User: The target is the DUF4911 domain-containing protein from Eubacteriales.

Target sequence: MNFSEYPGFQLSDIDLIIKARIDRSQIQMLCKLVEGLGHLGVVTTTNKELGEVMIQTTKQCWPELKEAIEKMPLQVEFG

Starting minibinder: SLYFELRKTRKRIKIIKYSIEKLEEEFRKAKSGKEREEIAEEIVEFKMALFKLEAAEKELEEAIAAQ

The two are predicted to dock like this:
């Protein structure tokens, strides 16, 4: 397998990329939630100043992950 | 770093394994042969992705051990 030929080793038919915006002060809470779940997704901050994040998940994991995020005291806008 | 890439790969493996568990549950609950066949195709795709990720994990582990 050649890692250098993959732009980030994408599995395009399987990966689901969710873009979201959240107040910058709440980014760490979102990251801690998703890390604590461990099996539903990975959060990457794409623009800290604007509160932009990318959530890498799957179609099978996203409903459960979204529900967990929505139960937290977070103001998240999914894009 | 190789350590960052290994950590990311391991997280993706966990996500894919959970996705397969969900798909296997949906296969068991499917009410038609067509629905079961469609879910089975997805399971194959996810298992192929898992195989690729586990191979990448092994390569990363070997590269780190060679340092």
């Amino acid at each position: 397998m050649n890692f250098s030929e993959y732009p980030g080793f994408q599995l395009s038919d399987i990966d689901l990329i969710i873009k979201a915006r959240i107040d910058r002060s709440q980014i760490q809470m979102l990251c801690k939630l998703v890390e604590g779940l461990g099996h539903l997704g990975v959060v990457t901050t794409t623009n800290k100043e604007l509160g932009e994040v990318m959530i890498q998940t799957t179609k099978q994991c996203w409903p459960e992950l979204k529900e967990a995020i929505e139960k937290m005291p977070l103001q998240v806008e999914f894009g | 770093s190789l350590y960052f890439e290994l950590r990311k790969t391991r997280k993706r493996i966990k996500i894919i394994k959970y996705s397969i568990e969900k798909l296997e549950e949906e296969f068991r609950k499917a009410k038609s042969g067509k629905e079961r066949e469609e879910i089975a195709e997805e399971i194959v795709e996810f298992k192929m992705a898992l195989f690729k990720l586990e191979a990448a994990e092994k390569e990363l582990e070997e590269a780190i051990a060679a340092q």

All structures and effects on binding here come from prediction, not from laboratory measurement. What does the binder mutation Arg12Lys do in the first trial?

Model: Arg12Lys gives a predicted loss. Arg12, on the binder's first helix, forms a salt bridge with target Asp15, lies against target Phe9 and hydrogen-bonds to its backbone. The variant has no reliable placement on the target. Lysine keeps the charge, so arginine's reach and broad hydrogen-bonding group probably matter too.

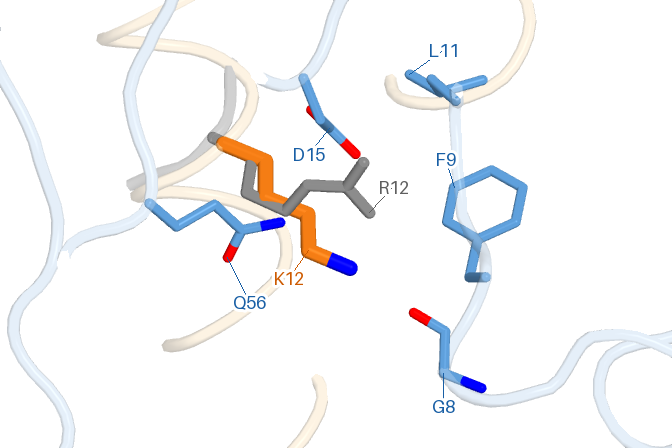
Arg12Lys overlaid on the baseline pose, with the old side chain gray, the new one orange, and target residues including Phe9 and Asp15 blue. Here and below, any dashes link polar atoms that lie close in one sampled model; the text follows the consensus of the predictions, so the two can differ.

User: What about Phe46Ser, on the second helix?

Model: It comes out behind in the prediction. The binder's Phe46 ring rests against target Ile14, Thr58 and Gln60. With serine the binding arrangement is uncertain, plausibly because a small polar group cannot cover that surface.

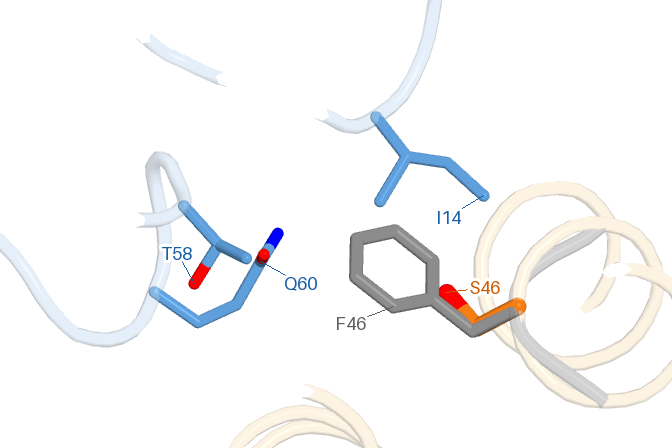
Phe46Ser on the baseline pose, beside target Ile14, Thr58 and Gln60.

User: How does Ile16Leu fare?

Model: Predicted affinity is lower. Ile16, on the binder's first helix, only grazes target Ile14 and Thr58, yet the leucine variant cannot be placed with confidence. Such light contacts do not explain the loss.

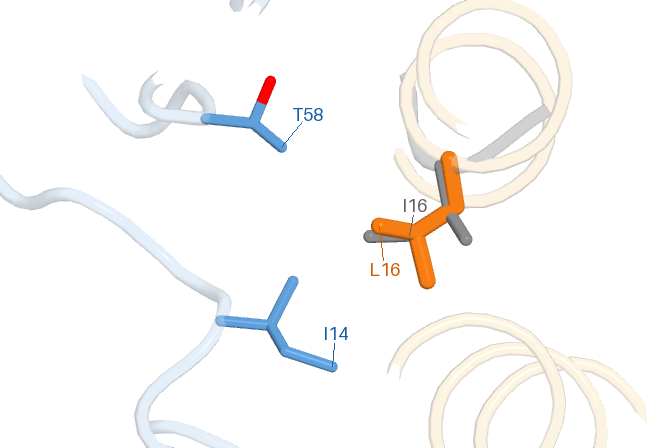
Ile16Leu near target Ile14 and Thr58.

User: And Arg12Val?

Model: Arg12Val underperforms in silico, and no dependable complex emerges. Valine is short and uncharged, so it presumably gives up both the salt bridge to target Asp15 and the hydrogen bond to the target backbone at Phe9.

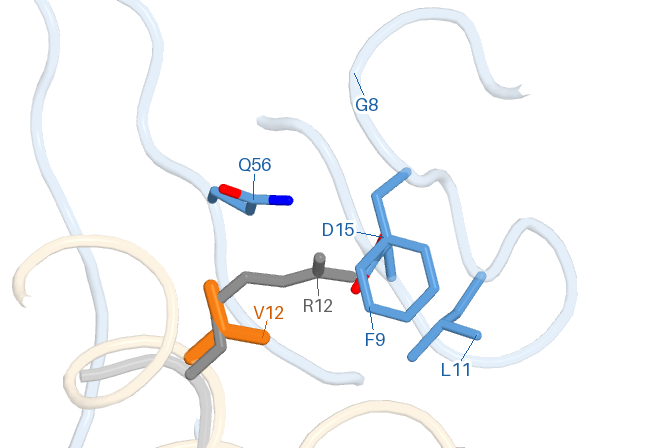
Arg12Val on the baseline pose, with target Phe9, Leu11 and Asp15.

User: What happens with Ser19Tyr?

Model: The modelled interface deteriorates. Ser19, on the binder's first helix, hydrogen-bonds to target Thr58 and fits against it and Gln60. The variant's position is unresolved, but a bulky ring seems unlikely to fit where serine's hydroxyl sits.

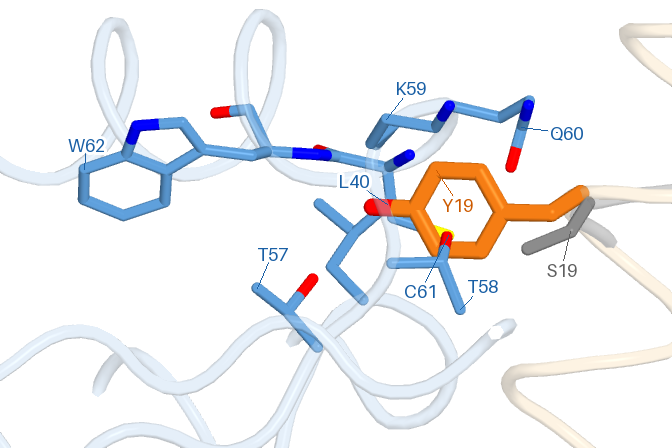
Ser19Tyr on the baseline pose, among target Thr58, Gln60 and Cys61.

User: What does Lys52Met do?

Model: It brings a large predicted gain and becomes the baseline. Lys52, on the binder's second helix, hardly reaches target Met1, whereas methionine settles against target Phe9 and Leu11. A flexible nonpolar chain likely suits this hydrophobic patch better than a charged one. Other contacts appear along the helix: binder Val44 with target Tyr6, binder Glu45 with target Phe9, and binder Met48 with target Met1.

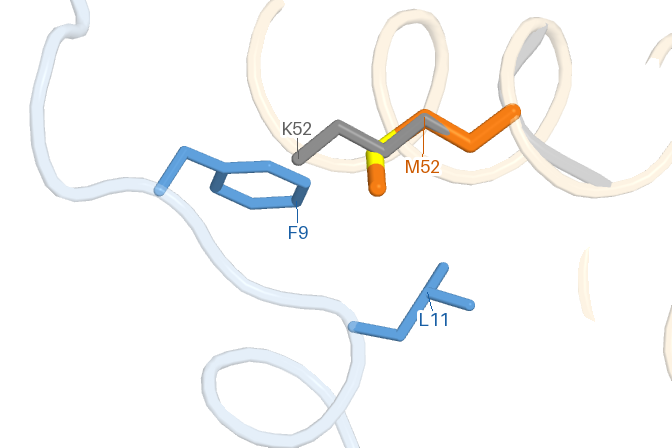
Lys52Met beside target Phe9 and Leu11, with the old binder laid onto the new pose.

User: With Met52 in place, how does Glu45Lys compare?

Model: Predicted affinity is much higher, so Lys45 joins the baseline. The binder's glutamate lies against target Phe9, while lysine contacts Tyr6 as well. Its long hydrocarbon stem can rest on aromatic rings, and their electron-rich faces may favor a positive tip over a negative one.

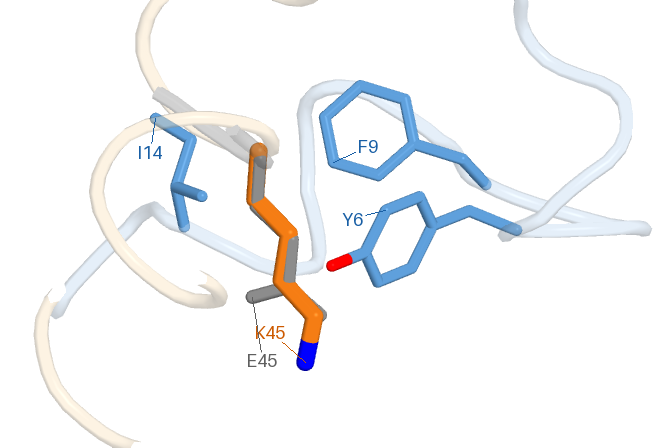
Glu45Lys with target Tyr6, Phe9 and Ile14.

User: What is the effect of Lys8Phe?

Model: The prediction is essentially unchanged, and the baseline keeps Lys8. That lysine, on the binder's first helix, just brushes target Gln56. Phenylalanine makes a nonpolar contact with target Val42, which by itself brings no clear benefit.

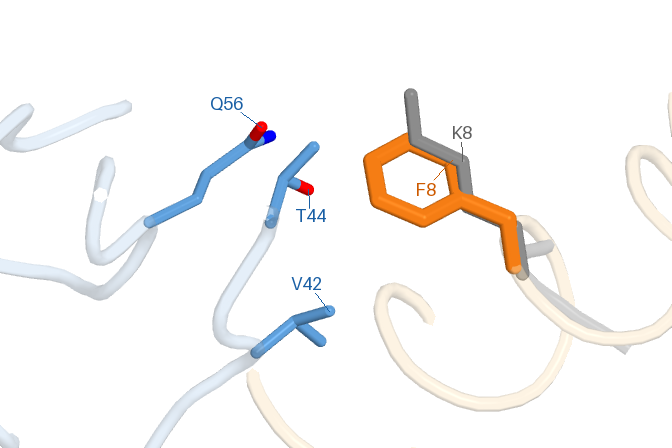
Lys8Phe near target Val42, Thr44 and Gln56.

User: And Lys45Ile?

Model: It falls far behind in the prediction. The binder's Lys45 lies against target Tyr6 and Phe9, and with isoleucine no trustworthy placement is found. Since glutamate also trails lysine, the position seems to favor length with positive charge over simple hydrophobicity.

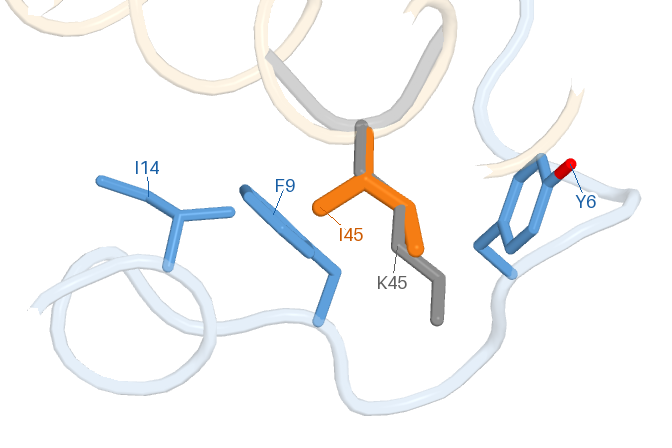
Lys45Ile on the baseline pose, next to target Tyr6 and Phe9.

User: How does the pair Tyr18Arg/Ser19Asn do?

Model: The result is a large predicted loss. Tyr18, on the binder's first helix, contacts target His39, Leu40, Cys61 and Glu64 and hydrogen-bonds to that glutamate, while binder Ser19 bonds to target Thr58. The variant has no convincing bound arrangement. Either mutation could disturb this region, and the trial cannot separate them.

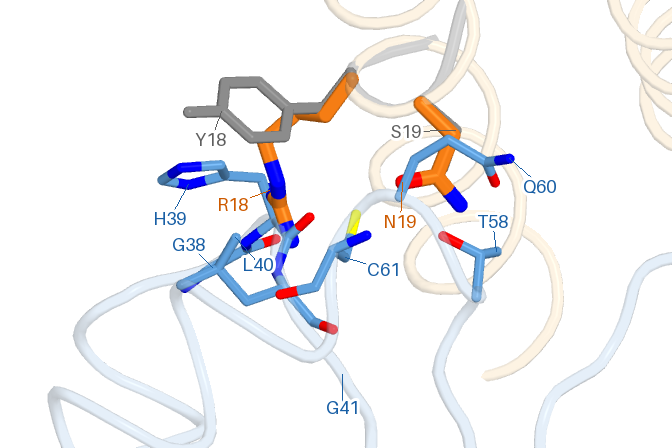
Tyr18Arg/Ser19Asn on the baseline pose, with target His39, Leu40, Thr58 and Gln60.

User: What about Tyr18Asn alone?

Model: The modelled interface deteriorates sharply, leaving the binder's placement uncertain. Asparagine probably cannot reproduce the ring's packing around target His39 and Leu40 or reach target Glu64, and no accompanying mutation is there to compensate.

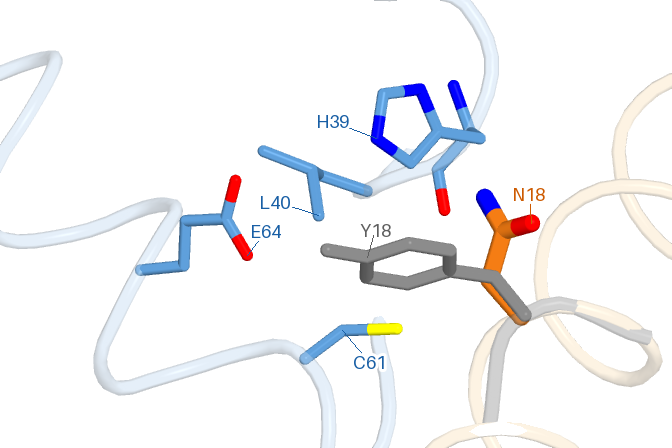
Tyr18Asn on the baseline pose, beside target His39, Leu40, Cys61 and Glu64.

User: What comes of Lys8Phe/Ile16Val?

Model: The pair outperforms the baseline in silico, and both mutations carry forward. Binder Phe8 again trades a faint touch on target Gln56 for packing against Val42. Binder Ile16 sits against target Ile14 in the outgoing baseline, and the smaller valine only skims it. Elsewhere, binder Phe51 gains contact with target Met1, and binder Met52 with target Phe3.

Lys8Phe alone is neutral on the same baseline, so Ile16Val appears to make the difference, by itself or together with Phe8. Trimming this side chain may let the helices settle differently on the target.

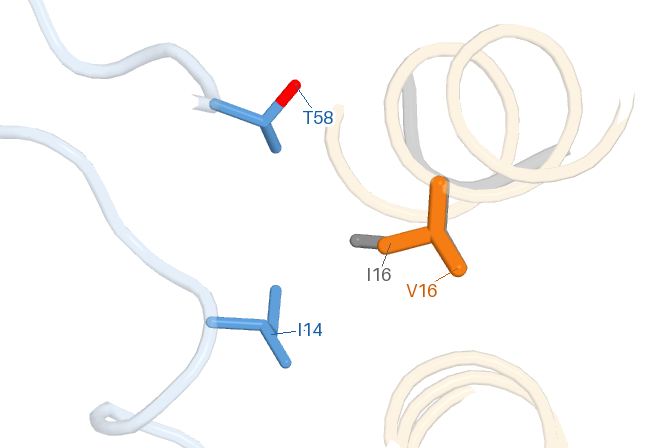
Ile16Val beside target Ile14 and Thr58.

User: How does Ser19Asp compare?

Model: Predicted affinity is far lower, and the complex is poorly defined. Aspartate puts a negative charge where the binder's serine hydrogen-bonds to target Thr58 and nestles against Gln60. Together with the tyrosine result, this suggests a snug site suited to a small, neutral side chain.

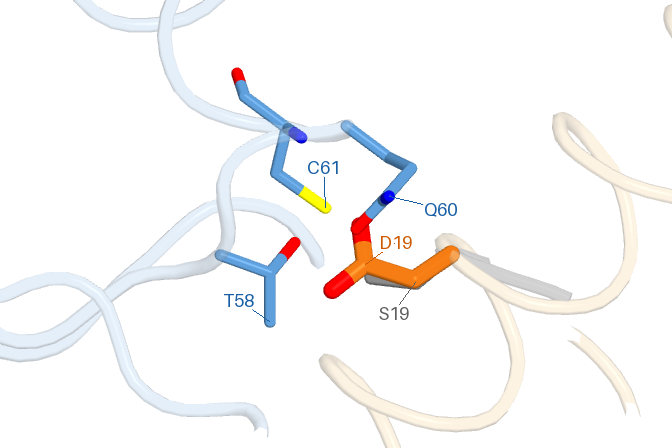
Ser19Asp on the baseline pose, with target Thr58, Gln60 and Cys61.

User: And Lys14Leu/Tyr18Ser?

Model: It comes out about level in the prediction, so the baseline stays. Binder Lys14 barely meets target Gly38 and His39, whereas leucine rests against His39. Binder Ser18 loses tyrosine's contacts with target Leu40, Cys61 and Glu64, but still touches His39 and hydrogen-bonds to its backbone. Binder Lys22 picks up target Cys61 and a salt bridge to Glu64, while binder Met52 loses target Phe3.

The new contacts may offset the missing ring. Tyr18 is therefore replaceable in this setting, though neither mutation can be credited separately.

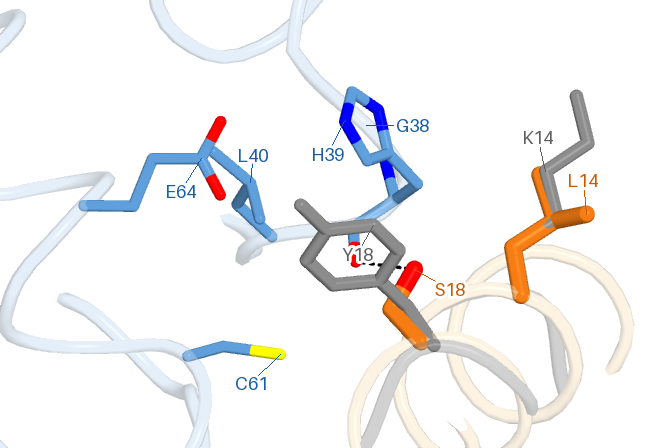
Lys14Leu/Tyr18Ser with target Gly38, His39, Leu40, Cys61 and Glu64.

User: What does Arg12Glu do?

Model: It underperforms badly in silico. In the current baseline, binder Arg12 lies against target Leu11 and keeps its salt bridge to Asp15. The variant lacks a reliable pose, and glutamate would be expected to repel that aspartate. With lysine and valine also behind, both the charge and the shape of arginine seem to count.

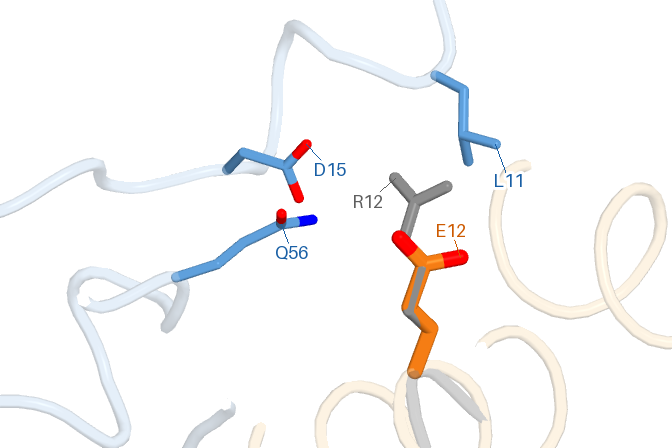
Arg12Glu on the baseline pose, near target Leu11, Asp15 and Gln56.

User: What about Lys47Phe?

Model: It produces a large predicted loss, with no credible placement on the target. Lys47, on the binder's second helix, makes only glancing contact with target Met1, so the contacts leave this result unexplained.

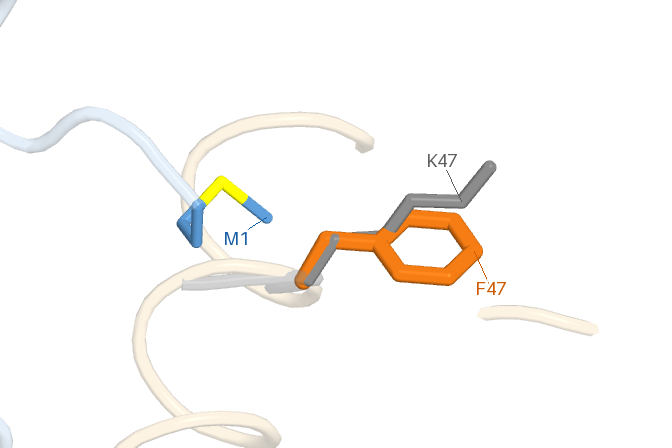
Lys47Phe on the baseline pose, beside target Met1.

User: Which design is best overall?

Model: The one carrying Lys8Phe/Ile16Val/Glu45Lys/Lys52Met. It comes out far ahead of the start in the prediction, and its interface is modelled with confidence.

Final sequence: SLYFELRFTRKRIKIVKYSIEKLEEEFRKAKSGKEREEIAEEIVKFKMALFMLEAAEKELEEAIAAQ

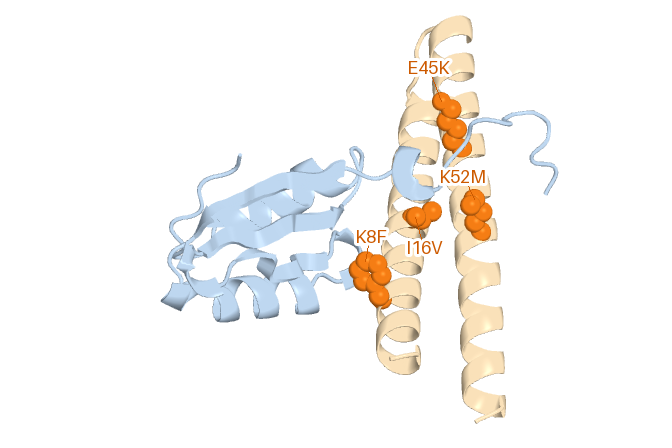
The whole final complex, with the target pale blue, the binder pale orange, and side chains that differ from the start as orange spheres.

User: What does this target want from a binder?

Model: On the binder's first helix, the predictions favor arginine at 12 to pair with target Asp15, and a small, neutral serine at 19 to bond with target Thr58. Binder Ile15 and Tyr18 cover target His39 and Leu40, with the tyrosine also bonding to Glu64, although a binder with Leu14 and Ser18 does about as well. Compact valine at binder position 16 is favored alongside Phe8, which meets target Val42.

On the second helix, they favor covering the target's aromatic and nonpolar N-terminal region. The largest predicted gains come from methionine at 52, which ends up against target Phe3 and Phe9, and lysine at 45, against target Tyr6 and Phe9. Binder Phe46 supplies a ring for target Ile14, Thr58 and Gln60. Binder Val44, Met48, Ala49, Phe51 and Leu53 complete this face, though no trial varies them.

In the binder, the predictions argue against lysine, valine or glutamate at 12, leucine at 16, asparagine at 18, and bulk or negative charge at 19. They also disfavor glutamate or isoleucine at 45, serine at 46, phenylalanine at 47 and lysine at 52.